The starting design is a 71-residue minibinder that rests its first two helices against the uncharacterized monothiol glutaredoxin F10D7.3 of Caenorhabditis elegans.

Target: MLRILTVVLALVTIATVHAELSKKKEDKTLKDLEDKIVNDVMTHKVMVYSKTYCPWSKRLKAILANYEIDDMKIVELDRSNQTEEMQEILKKYSGRTTVPQLFISGKFVGGHDETKAIEEKGELRPLLEKAHALFTNRVPVPDNGA

Starting design: SREEREERLEELAELAFFFQRLIERYREALADPGLSRENRRWLEQGFEYWQEKLGEVLEEMEEIAEELAEQ

Computed backbone of the complex, before any changes:
């Protein structure tokens, strides 16, 4: 009886320590992922979260391709081993886990339907211009310049 | 129901904490004296936007808290 209790207590202690170590590792990983997403949204004029196979993501990219955007980063969530964690962080930003998600100057603009509606009203270009996200009509820089 | 309101209040509190951390990241970035004028302007746009979003969350939390207190 005393030997059985000792073994049970040892097993419970091992499981408790294992659970605490796993939680600590997970918390650090989620914090690093949150910091990366926040940094990307803060530092890129146009930020797109997408999945490679999503038709709506492809259509959003096609809308944006009509513009000469000078700073756009696209993250394909399905290429990450942390897809679900990224979607939960994005849900805090946008209120949704779906793709695509478009951010301009750190502000959530919407997904495909919202972006298409904005473009059809002629409002997407002014948004990009206010963010200074478009190339101006400039002379190209030579290939061997410094 | 009361249970739905309490659950929503908890969700909004977590969202408020996230927005507060986000706003602080913007405040820290804006404190850099080496920022270009262009970078400062676009960081200010994000800063103002997320402060407004936090305000909306806090207002909804206040409304729910008042409803719970009246029950």
């Amino acid at each position: 009886m005393l030997r059985i209790l000792t073994v049970v207590l040892a097993l419970v202690t091992i499981a408790t320590v294992h659970a605490e170590l796993s939680k600590k590792k997970e918390d650090k990983t989620l914090k690093d992922l949150e910091d990366k997403i926040v940094n990307d949204v803060m530092t890129h004029k146009v930020m797109v979260y997408s999945k490679t196979y999503c038709p709506w993501s492809k259509r959003l990219k096609a809308i944006l391709a009509n513009y000469e955007i000078d700073d756009m980063k696209i993250v394909e969530l399905d290429r990450s081993n942390q897809t679900e964690e990224m979607q939960e962080i994005l849900k805090k930003y946008s209120g949704r886990t779906t793709v695509p998600q478009l951010f301009i100057s750190g502000k959530f603009v919407g997904g495909h339907d919202e972006t298409k509606a904005i473009e059809e009203k002629g409002e997407l270009r002014p948004l990009l211009e206010k963010a200074h996200a478009l190339f101006t009509n400039r002379v190209p820089v030579p290939d061997n310049g410094a | 129901s009361r249970e739905e309101r309490e659950e929503r209040l908890e969700e909004l509190a977590e969202l408020a904490f996230f927005f507060q951390r986000l706003i602080e990241r913007y405040r820290e970035a804006l404190a850099d004296p080496g920022l270009s004028r262009e970078n400062r302007r676009w960081l200010e746009q994000g800063f103002e936007y997320w402060q407004e979003k936090l305000g909306e969350v806090l207002e909804e939390m206040e409304e729910i808290a008042e409803e719970l207190a009246e029950q």

On binder helix 1, Leu15, Phe18, Leu22 and Tyr26 cover a patch formed by target Val38, Met42, Lys92 and Tyr93, while Arg21 and Arg25 form salt bridges with target Glu34 and Asp35. On helix 2, Glu38 and Trp42 meet the target loop around Lys45, Gln45 and Tyr49 contact target Lys107, and Trp50 reaches target Tyr93. All structures and effects described here are predicted by modelling and remain untested by experiment.

Q45R lowers predicted affinity. Binder Gln45 hydrogen-bonds to target Lys107, whereas arginine brings a positive charge close to that lysine. The repulsion, along with lost packing by binder Trp42, probably outweighs new contacts with target Lys130.

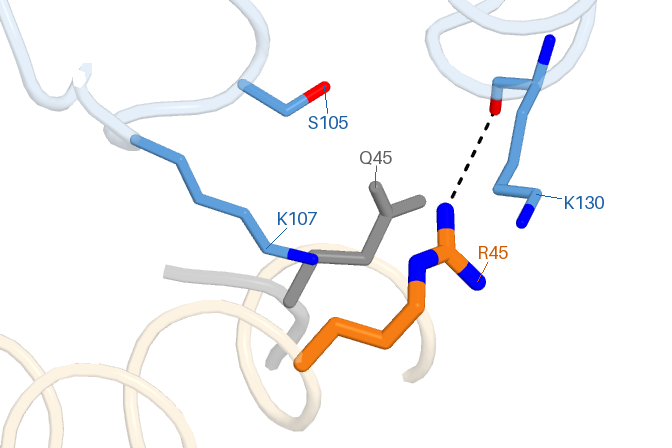
Q45R near target Ser105, Lys107 and Lys130, with the old side chain gray, the new one orange and target residues blue. Dashes in these pictures mark polar contacts in a single prediction; the text goes by what most predictions agree on, which may be fewer bonds.

E14D/R25M/W42R/W50S makes the modelled interaction far weaker. The mutant replaces the arginine paired with target Asp35 and both interface tryptophans, but it cannot be placed reliably on the target, and no single mutation can be blamed.

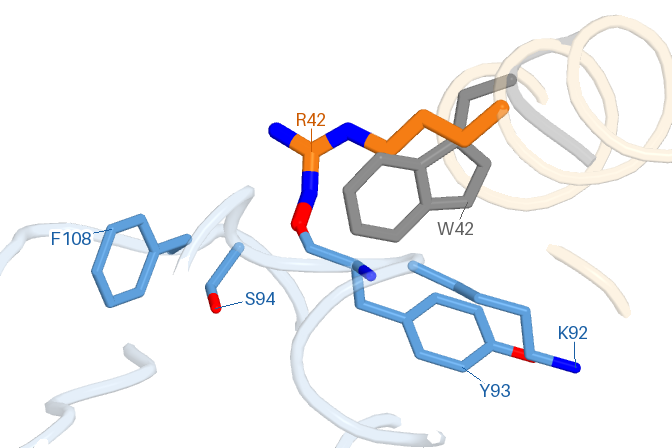
W42R with target Lys92, Tyr93 and Phe108, the parent overlaid on the mutant's pose.

W42R alone is expected to enhance affinity, and this mutant becomes the parent. Like the tryptophan, binder Arg42 lies against target Thr43 and Lys45, but it trades His44 for Ser105 and hydrogen-bonds to the Met42 backbone. A long, flexible hydrogen-bond donor appears to suit this polar site.

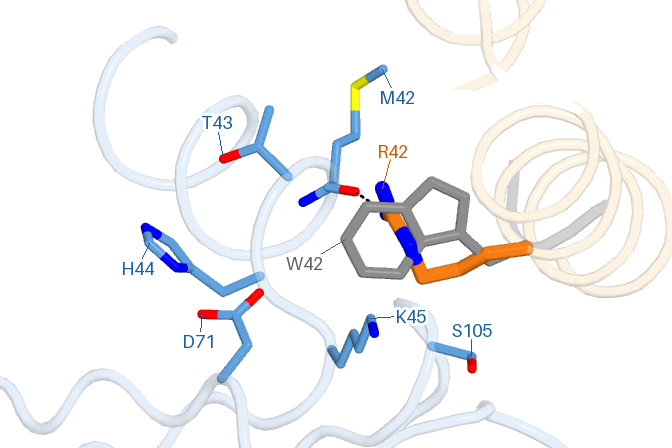
W42R among target Met42, Thr43, His44, Lys45 and Ser105.

With F19Y/Y26F/E38Y/Q45W, predicted affinity falls sharply. Binder Tyr38 and Trp45 add packing but give up the salt bridge to target Lys45 and the hydrogen bonds to Lys107 and Lys130. Binder Tyr19 bonds to the target Lys92 backbone, and Phe26 stays on target Met42. Large rings may fit the polar edge poorly, although the individual effects are not separated.

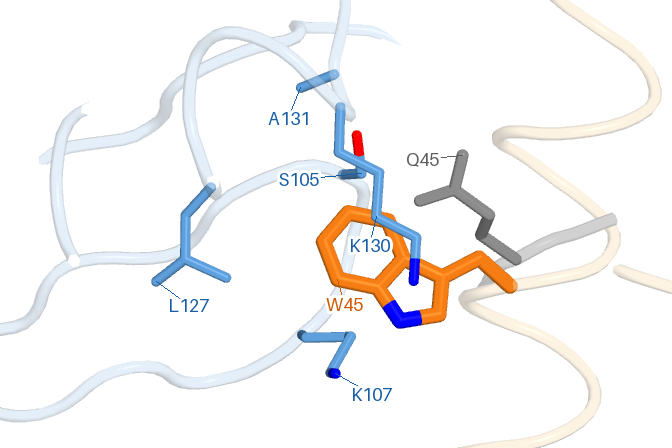
Q45W beside target Ser105, Lys107, Leu127 and Lys130.

A29I leaves predicted affinity about the same and is not kept. Isoleucine turns a glancing contact with target Met42 into fuller packing, while binder Arg25 loses contact with target Val38. New contacts near the target's N-terminus bring no net benefit.

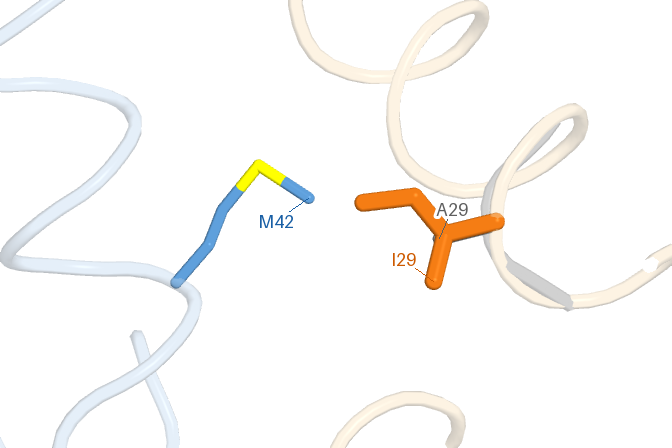
A29I at target Met42, the parent overlaid on the mutant's pose.

F18I has little effect on the strength of the modelled interaction, so the parent stands. Isoleucine retains the ring's contacts with target Lys92 and Tyr93 but not Glu34 or Val38, and binder Arg21 loses its salt bridge. New contacts from binder Leu22 to target Met42 and binder Arg25 to target Asn39 may compensate.

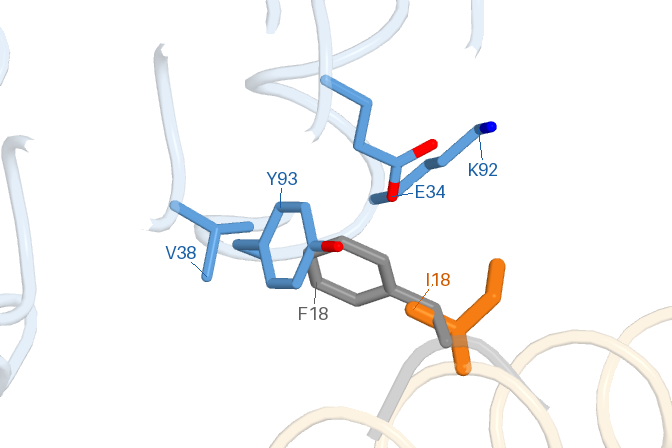
F18I among target Glu34, Val38, Lys92 and Tyr93.

Predicted affinity rises with A13V/F19W/R41D/E59A, and all four mutations are carried forward. Binder Trp19 hydrogen-bonds to the backbone of target Lys92, a residue that phenylalanine only grazes. Binder Asp41 keeps arginine's hydrogen bond to target His132 without the packing, and binder Glu38 loses its salt bridge to target Lys45. Positions 13 and 59 have no lasting target contact. Trp19 is a plausible contributor, but its effect is not isolated.

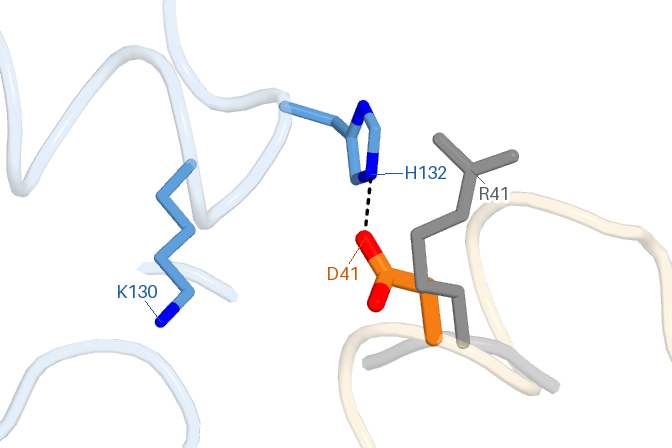
R41D near target Lys130 and His132.

Y26F is expected to reduce affinity slightly. Either ring rests on target Met42, and binder Asp41 and Arg42 even gain contacts, so the interface offers no clear explanation for the small cost of removing the hydroxyl.

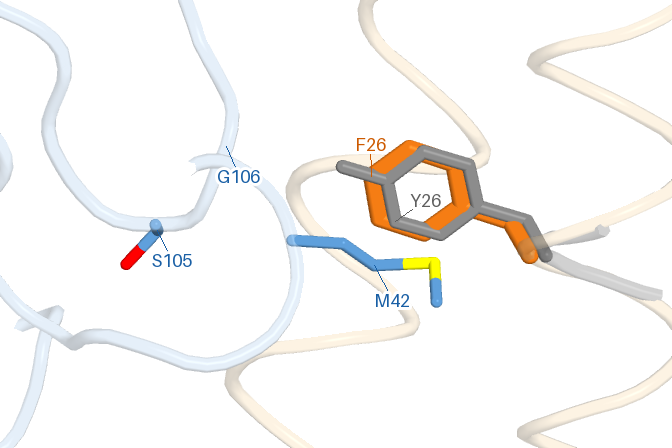
Y26F beside target Met42, Ser105 and Gly106.

L15W/R21Y/E38T/Y49M produces a large drop in predicted affinity. In the parent, these binder positions engage target Lys92, Glu34, His132, Lys107 and Phe108. Altering both helices at once may disrupt their fit, but the mutant's placement is too uncertain to assign new contacts.

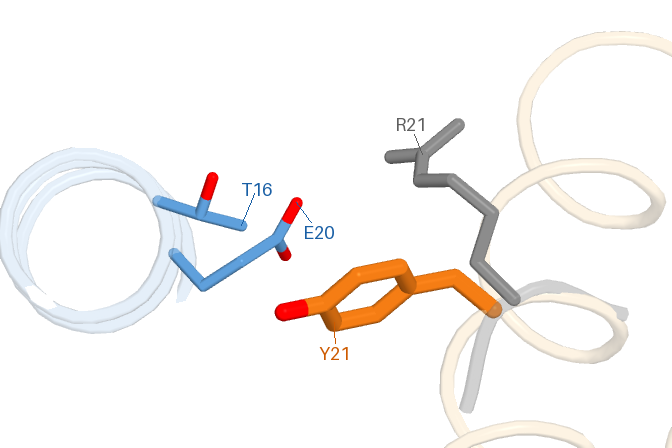
R21Y with target Thr16 and Glu20, the parent overlaid on the mutant's pose.

The modelled interaction gets weaker with R42Q. Glutamine preserves arginine's contacts with target Met42, Lys45 and Ser105 and adds a hydrogen bond to the His44 backbone, so local contacts do not account for the loss. Arginine's charge or reach may matter beyond its hydrogen bonding.

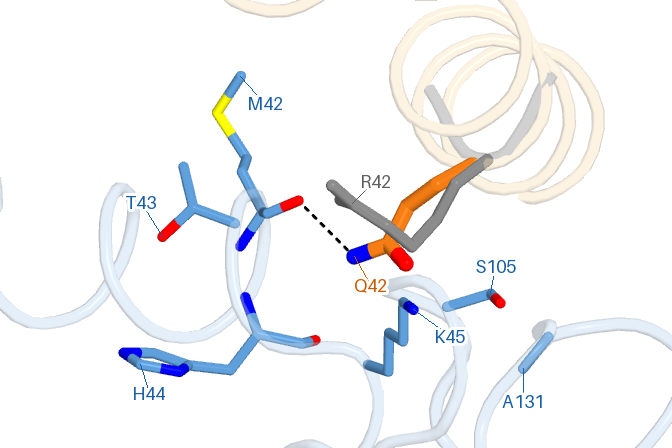
R42Q among target Met42, His44, Lys45 and Ser105, the parent overlaid on the mutant's pose.

E38T alone leaves predicted affinity essentially unchanged and is not retained. Threonine lies against target His132 just as glutamate does. Because binder Glu38 no longer pairs with target Lys45 in this parent, its charge probably contributes little.

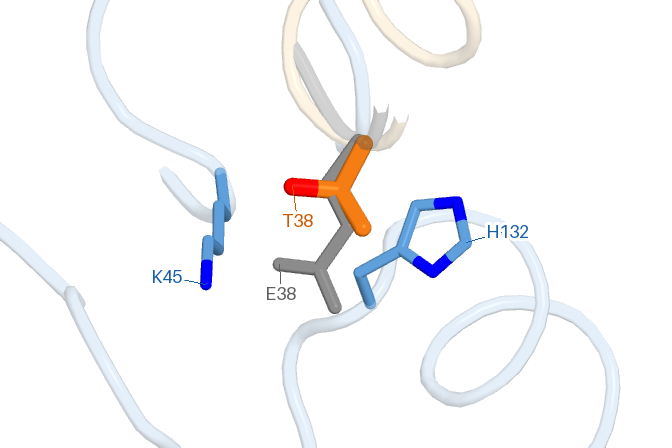
E38T near target Lys45 and His132.

W50V strengthens the modelled interaction, giving a new parent. Binder Trp50 touches target Tyr93 and hydrogen-bonds to the Gly106 backbone, whereas valine makes no persistent target contact. Binder Trp19 now settles on target Tyr93, and binder Leu22 on target Val38. Removing the bulky ring may let helix 1 seat better, even though binder Trp19 and Gln45 give up their hydrogen bonds to target Lys92 and Lys107, and binder Phe18 leaves target Val38.

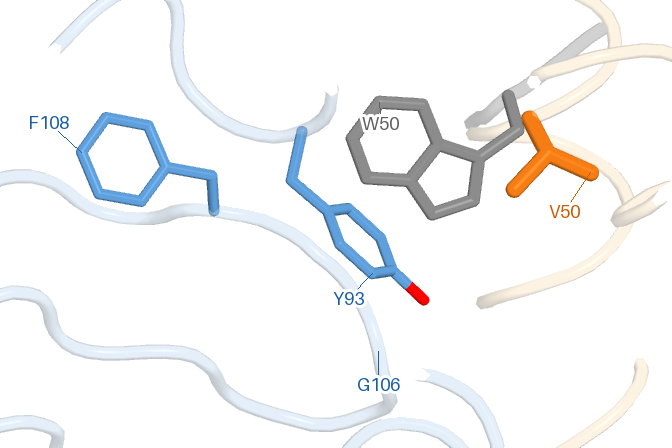
W50V near target Tyr93, Gly106 and Phe108.

W19D/L22W/D41S/Y49W is expected to reduce affinity greatly. No dependable binding arrangement emerges. Placing a charge where binder Trp19 meets target Tyr93, or crowding the site of binder Leu22 beside target Val38, could spoil the hydrophobic center, but the helix 2 mutations may also contribute.

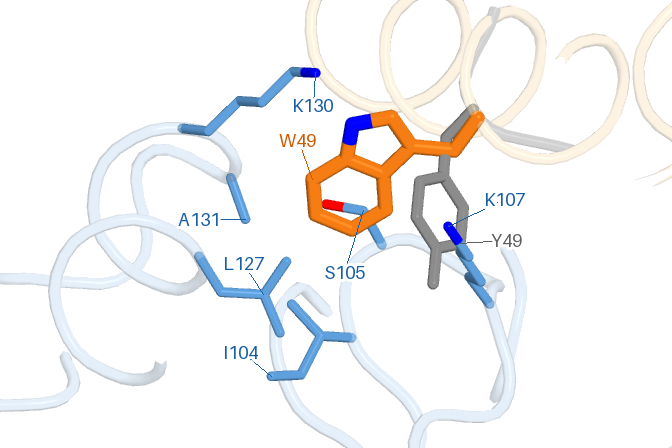
Y49W with target Ser105, Lys107, Leu127 and Lys130, the parent overlaid on the mutant's pose.

Predicted affinity holds steady with R21N, which is not adopted. Binder Arg21 pairs with target Glu34 but also sits near the positive target Lys92, while the shorter asparagine only brushes target Lys31. The lost attraction and the relieved repulsion may roughly cancel.

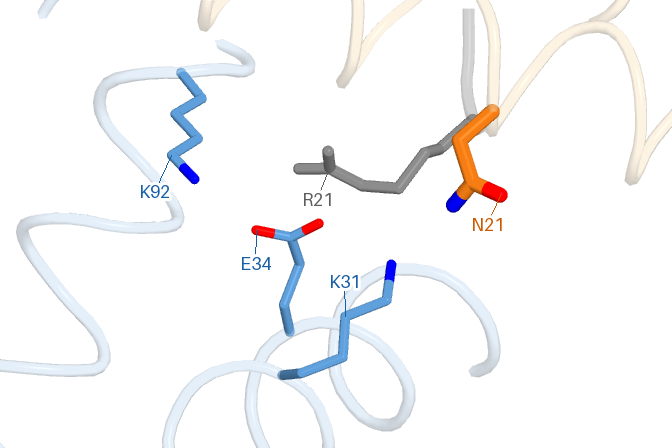
R21N near target Lys31, Glu34 and Lys92.

F18I, made on the current parent, lowers predicted affinity. Isoleucine again keeps contact with target Lys92 and Tyr93 and misses Glu34, but here binder Leu22 also shifts from target Val38 to Met42. The contrast with the earlier neutral result suggests that the repacked interface depends more on the Phe18 ring.

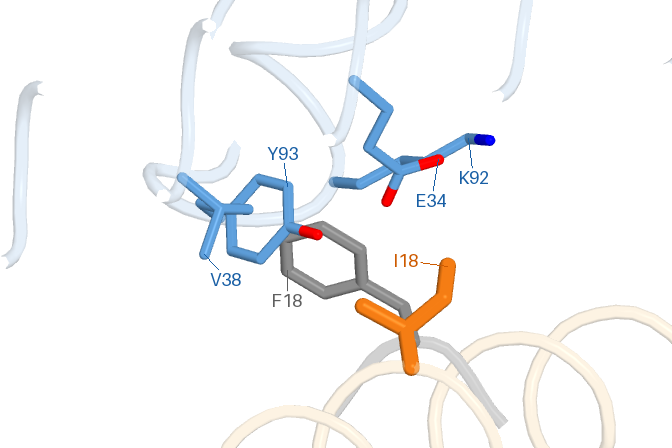
F18I beside target Glu34, Val38, Lys92 and Tyr93.

With W19F/Y26V/R42S/Y49E, the modelled interaction becomes much weaker. The mutations shrink binder side chains that contact target Tyr93, Met42, Ser105 and Lys107, among others. A combined loss of packing and backbone hydrogen bonds is plausible, but the mutant has no well-defined position from which to confirm it.

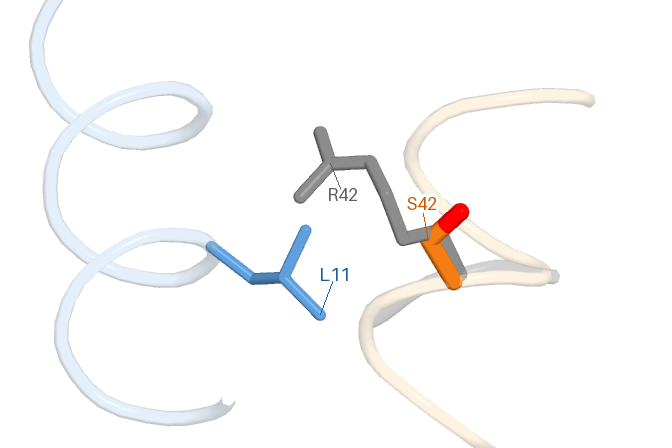
R42S with target Leu11, the parent overlaid on the mutant's pose.

The best design overall carries A13V/F19W/R41D/W42R/W50V/E59A, and its predicted affinity is far higher than that of the starting design.

Final design: SREEREERLEELVELAFFWQRLIERYREALADPGLSRENRDRLEQGFEYVQEKLGEVLAEMEEIAEELAEQ

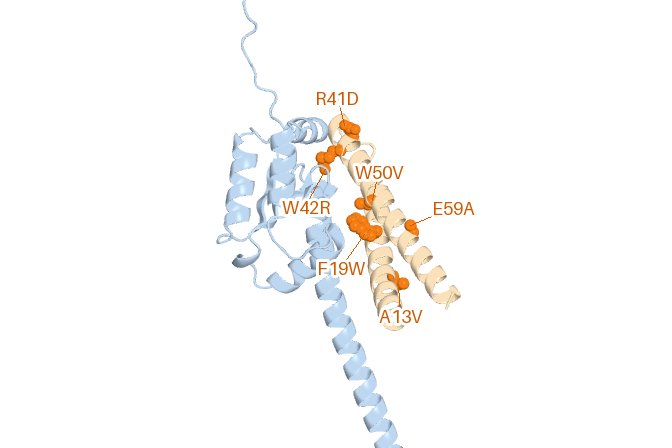
The final complex, with the target pale blue, the binder pale orange and side chains that differ from the start as orange spheres.

The predictions favor a binder whose first helix covers target Val38, Met42, Lys92 and Tyr93 with hydrophobic side chains: leucines at positions 15 and 22, and aromatic rings at 18, 19 and 26, with tyrosine slightly preferred at 26. Salt bridges border this patch, from binder Glu14, Arg21 and Arg25 to target Lys92, Glu34 and Asp35 respectively, although Arg21 is replaceable. At binder position 50, valine is favored over tryptophan, apparently because it leaves room for Trp19.

On the second helix, the predictions favor side chains that both pack and hydrogen-bond to the target backbone. Binder Arg42, preferred over tryptophan or glutamine, bonds to target Met42, binder Gln45 to target Lys130, and binder Tyr49 to target Phe108. Binder positions 38 and 41 meet target His132, with glutamate or threonine serving about equally at 38. The models argue against a positive charge at binder position 45 beside target Lys107, against removing the Phe18 ring from the repacked interface, and against replacing several established contact residues at once. Additional contacts alone are no assurance of higher predicted affinity.